How can a nanobody cover a patch of leucine, isoleucine and phenylalanine side chains while satisfying the backbone and polar groups that run through it? That is the problem posed by this site on Toll-like receptor 3, formed from loops, short helices and a strand.

Target sequence: MKIPSNLSLDTQVLLLQSNLISHTNGELEALVNLTELDFSQNNFSTVEAVGLRSMNHLTTLHLEENQITELPDFCLKNLSNLQELYINHNRINSISAQRLEVFTTC

Starting nanobody: EVQLVESGGGLVQAGGSLRLSCAASGSISSILVMGWYRQAPGKQRVVVASITSEGNTYYSNSVKGRFTISRDNAKNTVYLQMNSLKPEDTAVYYCWLLLTKLRQYWGQGTQVTVSS

Predicted structure:
Amino acid sequence: MKIPSNLSLDTQVLLLQSNLISHTNGELEALVNLTELDFSQNNFSTVEAVGLRSMNHLTTLHLEENQITELPDFCLKNLSNLQELYINHNRINSISAQRLEVFTTC
Amino acid sequence: EVQLVESGGGLVQAGGSLRLSCAASGSISSILVMGWYRQAPGKQRVVVASITSEGNTYYSNSVKGRFTISRDNAKNTVYLQMNSLKPEDTAVYYCWLLLTKLRQYWGQGTQVTVSS
């Protein structure tokens, strides 16, 4: 599955749950009003693959039921703008000390 | 906002046991991770153990096999059972909480002192 190419530029809520999406390649860059994005039940391996750097207004991100293996890099641009991040039902079964220590520096 | 209240610290002889508790209260949304950090005199605060909302655990190598982290989701409480304590476990132990809002919270710390 791929991200639709005919999205309205004023889209605020994008629901793409239950697809085979594993990353973005800038397809969502033009959606400057995007505030909520649902990628639940996809094939993401990292939070970074979502492409948050282009999503300056995003406040809610659903990534539950993906294949994410570790906590996000908390210094990632726009991550601190999120009001809600859902990453339950993933593969976070080995948490590195480095990720846990980043909470104290950002 | 969230308040973390730690208990269970104290003075114990080497080889002894302590159980730390940390209860979270206030405006608690979904919890992503709970854990324990410690800071020995003159050293940096380091992770001891953590547990995800789904029950996956992490232990630092210095405490594996001796410490057990657990949680009670109904009470928003995390526990650290510390067995076979050693003088090098002497530190202030801090409860830590990460919400899905990506807000982290720290407890005030509780002193654990292990005498030889």
């Amino acid at each position: 599955m791929k991200i639709p190419s005919n999205l309205s530029l004023d889209t605020q809520v994008l629901l793409l749950q239950s697809n085979l999406i594993s990353h973005t390649n800038g397809e969502l860059e033009a959606l400057v009003n995007l505030t909520e994005l649902d990628f639940s039940q996809n094939n993401f391996s990292t939070v970074e693959a979502v492409g948050l750097r282009s999503m300056n207004h995003l406040t809610t991100l659903h990534l539950e039921e993906n294949q994410i293996t570790e906590l996000p890099d908390f210094c990632l641009k726009n991550l601190s703008n999120l009001q809600e991040l859902y990453i339950n039902h993933n593969r976070i079964n080995s948490i590195s000390a480095q990720r846990l220590e980043v909470f104290t520096t950002c | 906002e969230v308040q973390l209240v730690e208990s269970g610290g104290g003075l114990v002889q080497a080889g002894g046991s302590l159980r730390l508790s940390c209860a979270a209260s206030g405006s608690i949304s979904s919890i992503l991770v709970m854990g324990w950090y410690r800071q020995a005199p003159g050293k940096q605060r380091v992770v001891v153990a953590s547990i995800t909302s789904e029950g996956n655990t992490y232990y630092s190598n210095s405490v594996k096999g001796r410490f057990t982290i657990s949680r009670d989701n109904a009470k928003n409480t995390v526990y650290l059972q510390m067995n076979s304590l050693k003088p090098e476990d002497t530190a202030v132990y801090y409860c830590w909480l990460l919400l899905t809002k990506l807000r982290q919270y720290w407890g005030q710390g509780t002193q654990v002192t292990v005498s030889s």

All structures and binding outcomes here are computed predictions, and none comes from an assay. Numbering is sequential along each chain, and residues belong to the nanobody unless identified as the target's. Each round modifies the baseline, the best design so far.

Should I prioritize Leu32→Asp + Leu102→Pro when choosing which binders to make?

Result: No; predicted binding falls. In the baseline, Leu32 in CDR1 rests against target Leu71 and Ile87, and Leu102 in CDR3 against target Leu79 and Leu85. The variant cannot be placed reliably, but a carboxylate and a backbone-restricting proline may suit these greasy neighbours poorly.

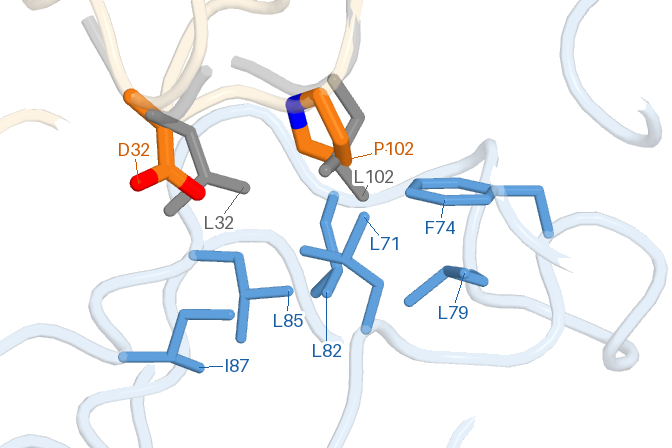
Leu32→Asp + Leu102→Pro is overlaid on the earlier pose near target Leu71, Leu79, Leu85 and Ile87, with old side chains gray, new ones orange and target residues blue. These views use one predicted model apiece and draw its polar contacts as dashes; the discussion ignores those that don't recur across predictions.

Does Leu32→Gly + Leu98→Ile improve complementarity at the interface?

Result: No, modelled binding worsens, and the pose is uncertain. Glycine removes the side chain that meets target Leu71 and Ile87, while isoleucine reshapes the CDR3 residue touching target Phe74 and Phe103. Either could leave a gap.

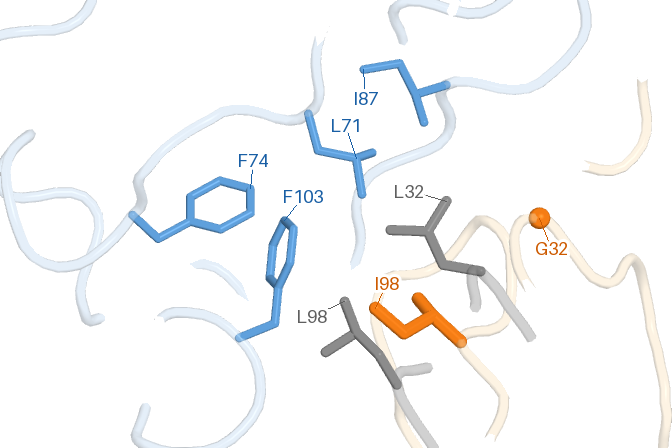
Leu32→Gly + Leu98→Ile is shown with target Leu71, Phe74, Ile87 and Phe103.

Would dropping Leu102→Thr + Arg103→Ile from the panel mean missing a better binder?

Result: No; expected binding declines, with no dependable pose. Threonine offers less nonpolar surface than leucine for target Leu79 and Leu85, a plausible cost. Arg103 in CDR3 has no persistent contact to lose.

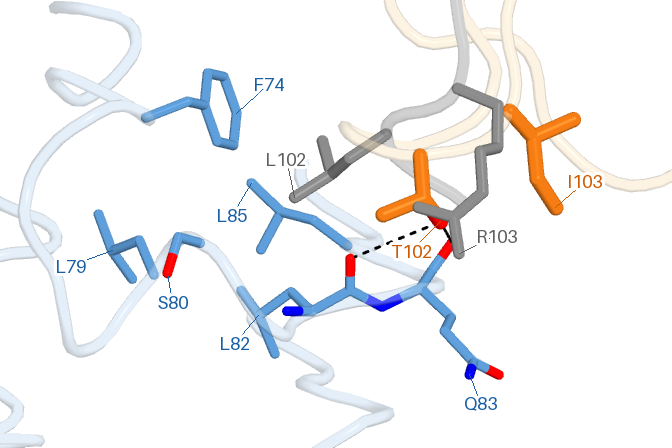
Leu102→Thr + Arg103→Ile is shown with target Leu79, Gln83 and Leu85.

In the model, does Glu54→Asp + Tyr58→Glu + Leu99→Thr + Leu102→Tyr tighten or loosen the complex?

Result: It tightens the modelled complex and becomes the baseline. The nanobody shifts, and Tyr102 lies among target Leu71, Pro72, Leu76, Leu85 and Phe103, a hydrophobic cluster suited to a broad ring. In CDR2, Asp54 loses glutamate's hydrogen bonds to target His89, and position 58 trades target Ile95 for Ser94. Position 99 still has no stable partner, while framework Tyr37 and Val47 gain contacts with target Thr104 and Glu101, respectively. Tyr102 may contribute, but its effect is not isolated.

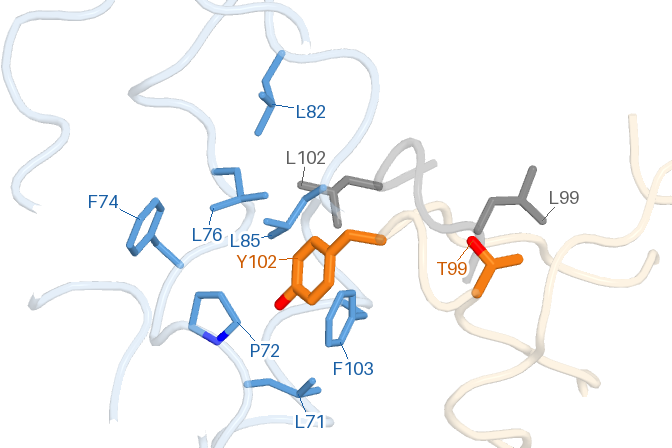
Leu99→Thr + Leu102→Tyr is shown with target Leu71, Pro72, Leu76, Leu85 and Phe103.

If we make Asp54→Glu + Lys101→Thr, do we lose affinity?

Result: No, predicted affinity rises, and both substitutions carry forward. Thr101 in CDR3 gives up lysine's salt bridge to target Glu84 but keeps the backbone hydrogen bond to target Leu85 and contact with target Tyr86. Tyr102 now also reaches target Ile87, so the loop may sit better. Either acid at 54 only grazes target Asn93.

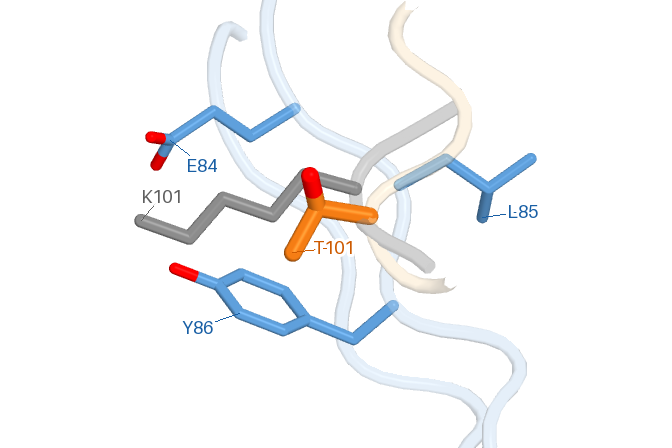
Lys101→Thr is shown with target Glu84, Leu85 and Tyr86.

Is Asn56→Leu + Thr101→Phe neutral as far as binding goes?

Result: No, it is predicted to be detrimental. Leu56 in CDR2 touches target Asn93 but loses asparagine's hydrogen bond to its backbone. Phe101 still meets target Tyr86, without the backbone pairing to target Leu85. Extra nonpolar surface apparently fails to repay the lost bonds.

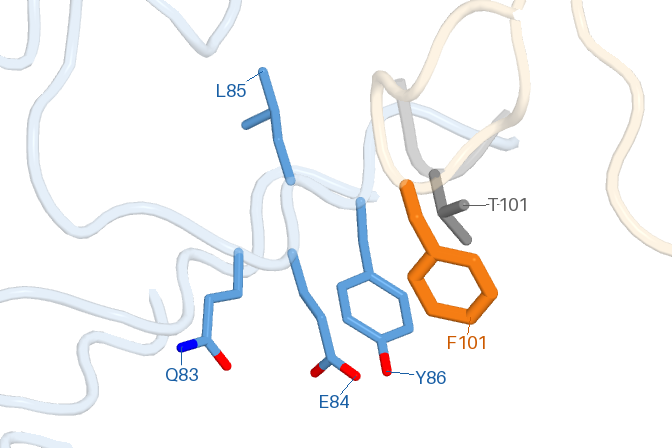
Thr101→Phe is shown with target Glu84, Leu85 and Tyr86.

Does Val33→Ile + Thr100→Ser + Arg103→Thr + Gln104→Phe deserve priority among binders to make?

Result: No; predicted binding falls sharply. In the baseline, CDR1 Val33 touches target Ile95. In CDR3, Thr100 pairs with the backbone of target Ile87, Arg103 forms a salt bridge with target Glu84, and Gln104 leans on target Phe103. Threonine cannot keep that salt bridge, but without a reliable pose the cause remains open.

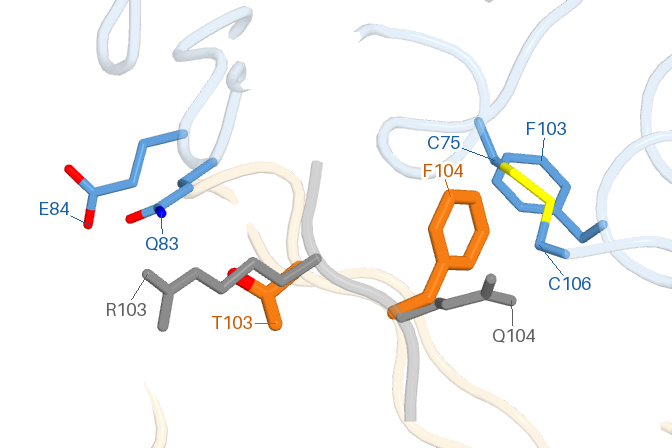
Arg103→Thr + Gln104→Phe is overlaid on the earlier pose near target Gln83, Glu84 and Phe103.

Does Leu32→Ile + Ser50→Pro + Asn56→Ser + Tyr102→Phe improve the fit to the target?

Result: No, computed binding is far worse. Ile32 contacts target Ile87, Pro50 in CDR2 meets target Ile95 and Leu100, and Ser56 preserves the bond to target Asn93. However, Phe102 loses tyrosine's hydrogen bonds to the backbone of target Phe74 and Leu85, and Val33 leaves target Ile95. These losses may outweigh the new packing.

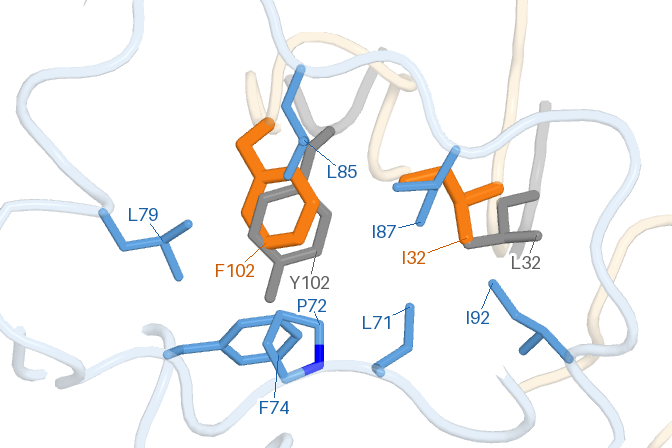
Leu32→Ile + Tyr102→Phe is shown with target Pro72, Phe74, Leu85 and Ile87.

If I leave out Val33→Leu + Thr100→Glu + Tyr102→Phe + Arg103→Lys, do I miss a better binder?

Result: No; expected binding declines steeply. Position 102 again lacks its hydroxyl, and glutamate adds charge where Thr100 lies close to target Ile87 and Asn88. Both are possible causes, though no trustworthy pose emerges to check them.

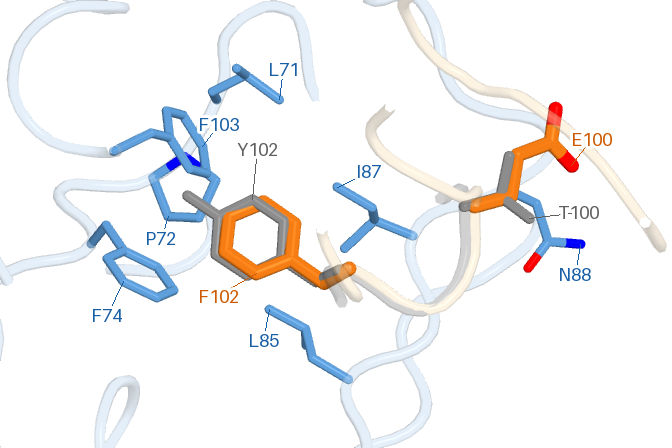
Thr100→Glu + Tyr102→Phe is shown with target Phe74, Leu85, Ile87 and Asn88.

Does Glu54→Pro + Glu58→Tyr tighten or loosen the modelled complex?

Result: It tightens the predicted complex, and both substitutions join the baseline. Pro54 settles against target Asn93. The restored Tyr58 covers target Ala97 and Leu100, nonpolar helix residues that probably suit a ring better than a carboxylate. Nearby, Ser50 gains contact with target Leu100 and Thr52 with target Asn93 and Ser94, although Val47 lets go of target Glu101.

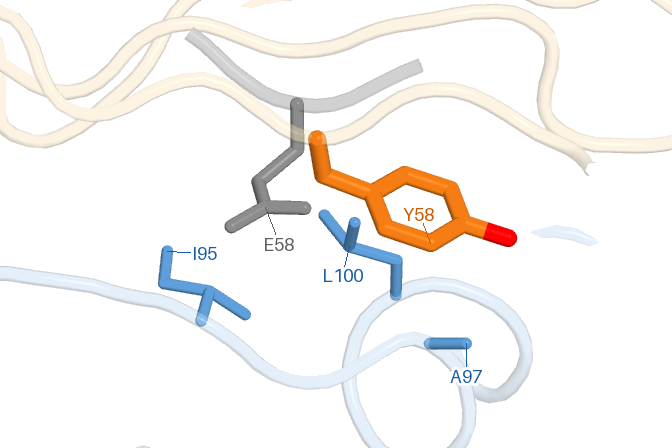
Glu58→Tyr is shown with target Ile95, Ala97 and Leu100.

Does making Ser50→Thr + Tyr58→Phe + Tyr102→Phe + Arg103→Trp cost affinity?

Result: Yes, predicted affinity falls greatly. Positions 50 and 58 keep their partners, and Phe102 retains much of tyrosine's packing but none of its hydrogen bonds. Trp103 exchanges arginine's bond to the backbone of target Gln83 for contact with target Lys77, and some CDR2 contacts disappear. Packing alone seems a poor replacement for these polar links.

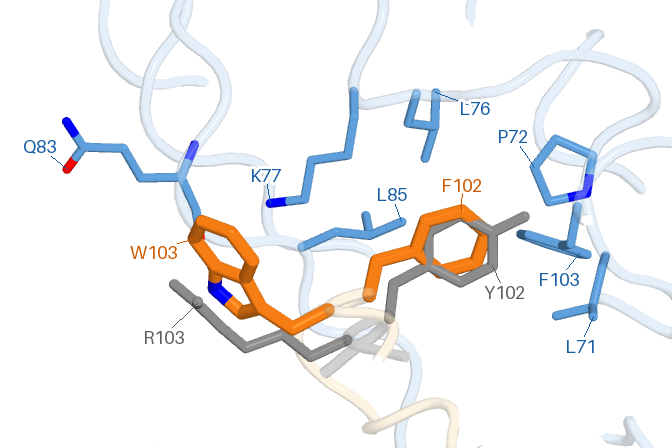
Tyr102→Phe + Arg103→Trp is shown with target Pro72, Lys77, Gln83 and Leu85.

Is Ser50→Leu + Trp96→Ile a neutral change?

Result: No, it is strongly detrimental in the model, and the pose is unresolved. Trp96 in CDR3 spans target Leu100 and Phe103, a surface isoleucine may be too small to cover. Leucine at 50 could also crowd target Leu100.

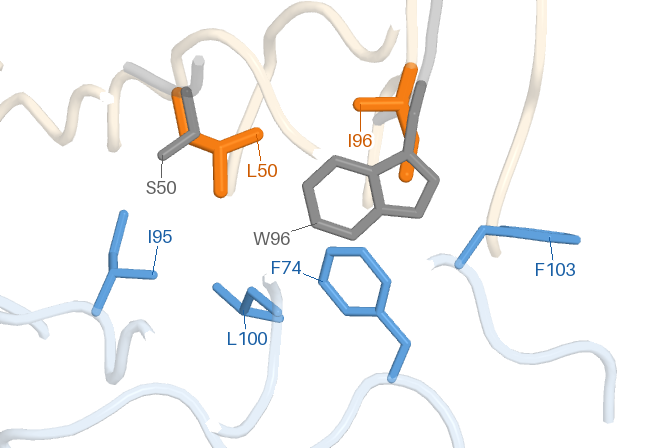
Ser50→Leu + Trp96→Ile is shown with target Ile95, Leu100 and Phe103.

Should I prioritize Val33→Ile + Pro54→Asn + Thr101→Lys + Tyr102→Leu?

Result: No; predicted binding is much weaker, with no reliable placement. Positions 101 and 102 revert to their starting residues, and the proline beside target Asn93 goes. Leucine has neither tyrosine's ring nor its hydroxyl, which may explain part of the loss.

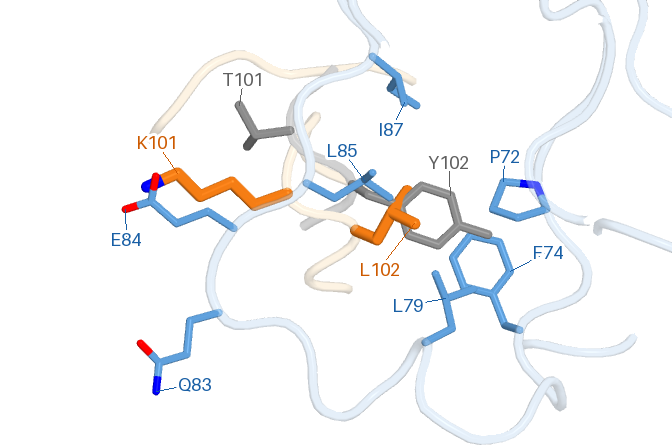
Thr101→Lys + Tyr102→Leu is shown with target Phe74, Glu84, Leu85 and Ile87.

Does Thr101→Ile + Tyr102→Gln make the interface more complementary?

Result: No, modelled binding worsens greatly. Ile101 still touches target Tyr86. Gln102 reaches target Leu76, Leu85 and Ile87 but loses target Pro72, Cys75 and Phe103, along with tyrosine's hydrogen bonds. A flexible amide probably fills this hydrophobic space poorly.

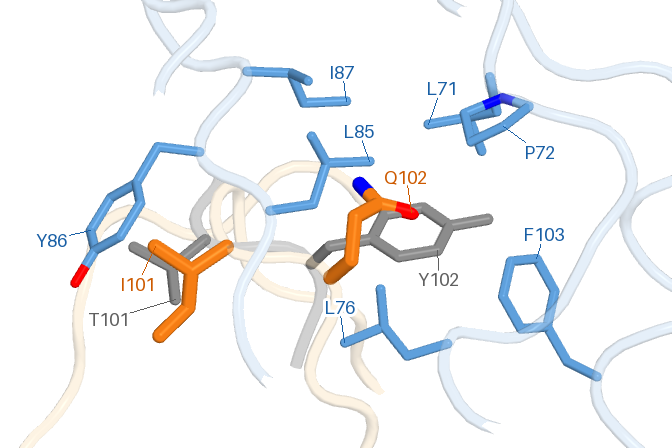
Thr101→Ile + Tyr102→Gln is shown with target Leu76, Leu85, Tyr86 and Ile87.

Would dropping Pro54→Asp + Arg103→Ile mean missing a better binder?

Result: No; expected binding declines. Neither new residue holds a lasting contact, so proline's packing against target Asn93 and arginine's bond to target Gln83 are gone. Thr52 also loses target Asn93 and Ser94, suggesting a wider loosening of CDR2.

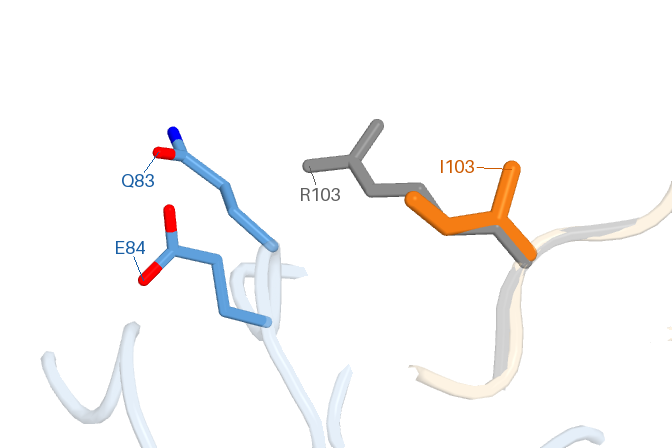
Arg103→Ile is shown with target Gln83 and Glu84.

In the model, does Asn56→Tyr + Thr101→Phe tighten or loosen the complex?

Result: It loosens the computed complex. Phe101 merely keeps the contact with target Tyr86. Tyr56 touches target Asn93, but positions 52 and 56 both lose their hydrogen bonds to its backbone and their contact with target Ser94. The ring may be too bulky for this polar loop.

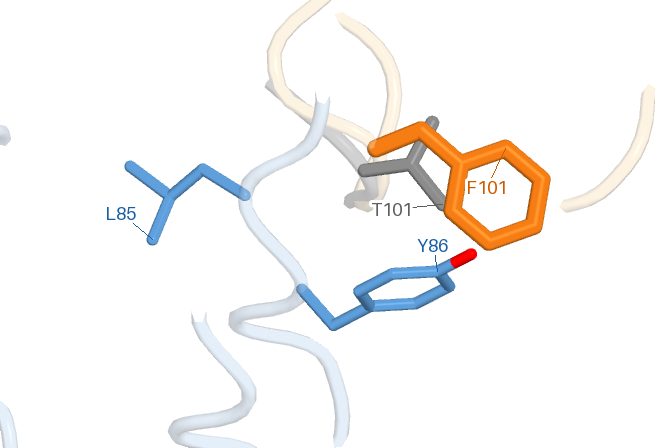
Thr101→Phe is shown with target Leu85 and Tyr86.

If we make Leu98→Gln + Thr101→Leu, do we lose affinity?

Result: Yes, predicted affinity drops sharply, and the pose becomes uncertain. Leu98 lies against target Leu71 and Phe103, where burying an amide would probably be costly. Leu101 replaces the threonine beside target Tyr86 and may share the blame.

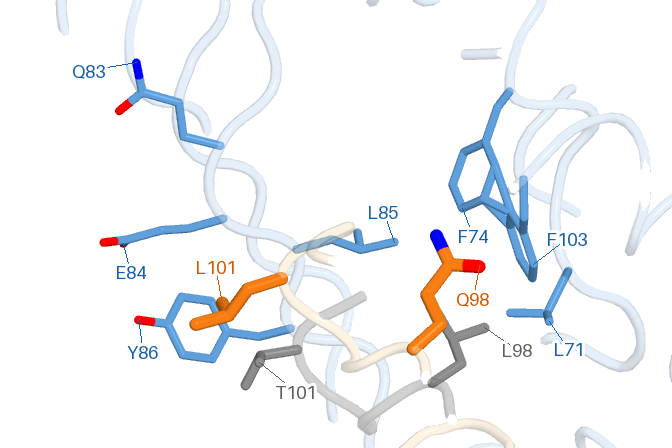
Leu98→Gln + Thr101→Leu is shown with target Leu71, Tyr86 and Phe103.

Is Leu32→Val + Gln104→Val neutral for binding?

Result: No, it is predicted to be highly detrimental. In the baseline, Leu32 reaches target Ile92 and Gln104 reaches target Phe103. The shorter valines may fall short, though there is no dependable pose to confirm this.

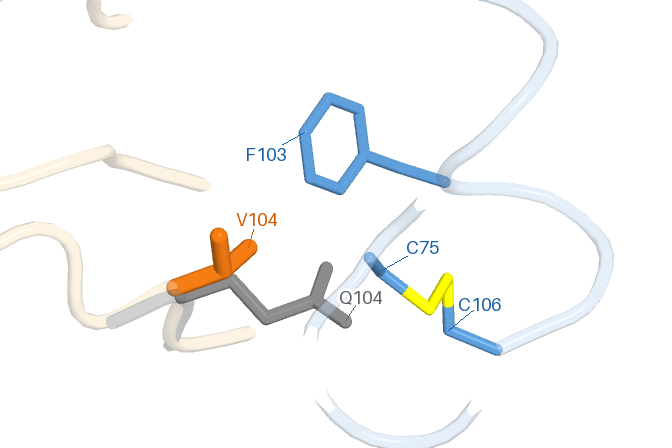
Gln104→Val is overlaid on the earlier pose near target Cys75, Phe103 and Cys106.

The best design comes from the Glu54→Pro + Glu58→Tyr round. Its net difference from the start is Glu54→Pro + Leu99→Thr + Lys101→Thr + Leu102→Tyr, and it is predicted to bind far better, with a confidently modelled interface.

Final nanobody: EVQLVESGGGLVQAGGSLRLSCAASGSISSILVMGWYRQAPGKQRVVVASITSPGNTYYSNSVKGRFTISRDNAKNTVYLQMNSLKPEDTAVYYCWLLTTTYRQYWGQGTQVTVSS

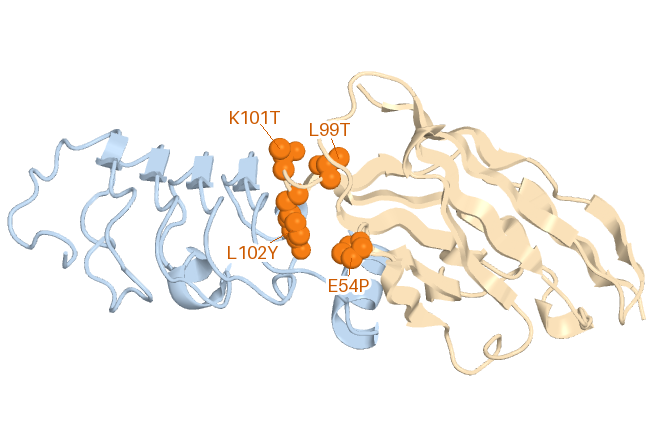
The final complex shows the target in pale blue and the nanobody in pale orange, with side chains that differ from the start as orange spheres.

Every round combines substitutions, so preferences at single positions are inferences. In CDR3, the predictions favor tyrosine at 102, whose ring fills the space among target Pro72, Leu76, Leu85, Ile87 and Phe103 while its hydroxyl probably supplies the bond to the backbone of target Phe74. Trp96, Leu98 and Gln104 give broad or long side chains to target Phe103. Thr100 pairs with the target backbone, compact Thr101 sits by target Tyr86, and Arg103 donates a hydrogen bond to target Gln83.

Elsewhere, the predictions favor nonpolar Leu32 and Val33 against target Ile92 and Ile95, and small Ser50 with aromatic Tyr58 at target Leu100. Around target Asn93, they favor Pro54 flanked by the hydrogen-bonding Thr52 and Asn56. They disfavor combinations that replace Tyr102, even with phenylalanine, shrink Leu32 or Trp96, make position 98 polar, or put bulky hydrophobic side chains at 56, 101 or 103.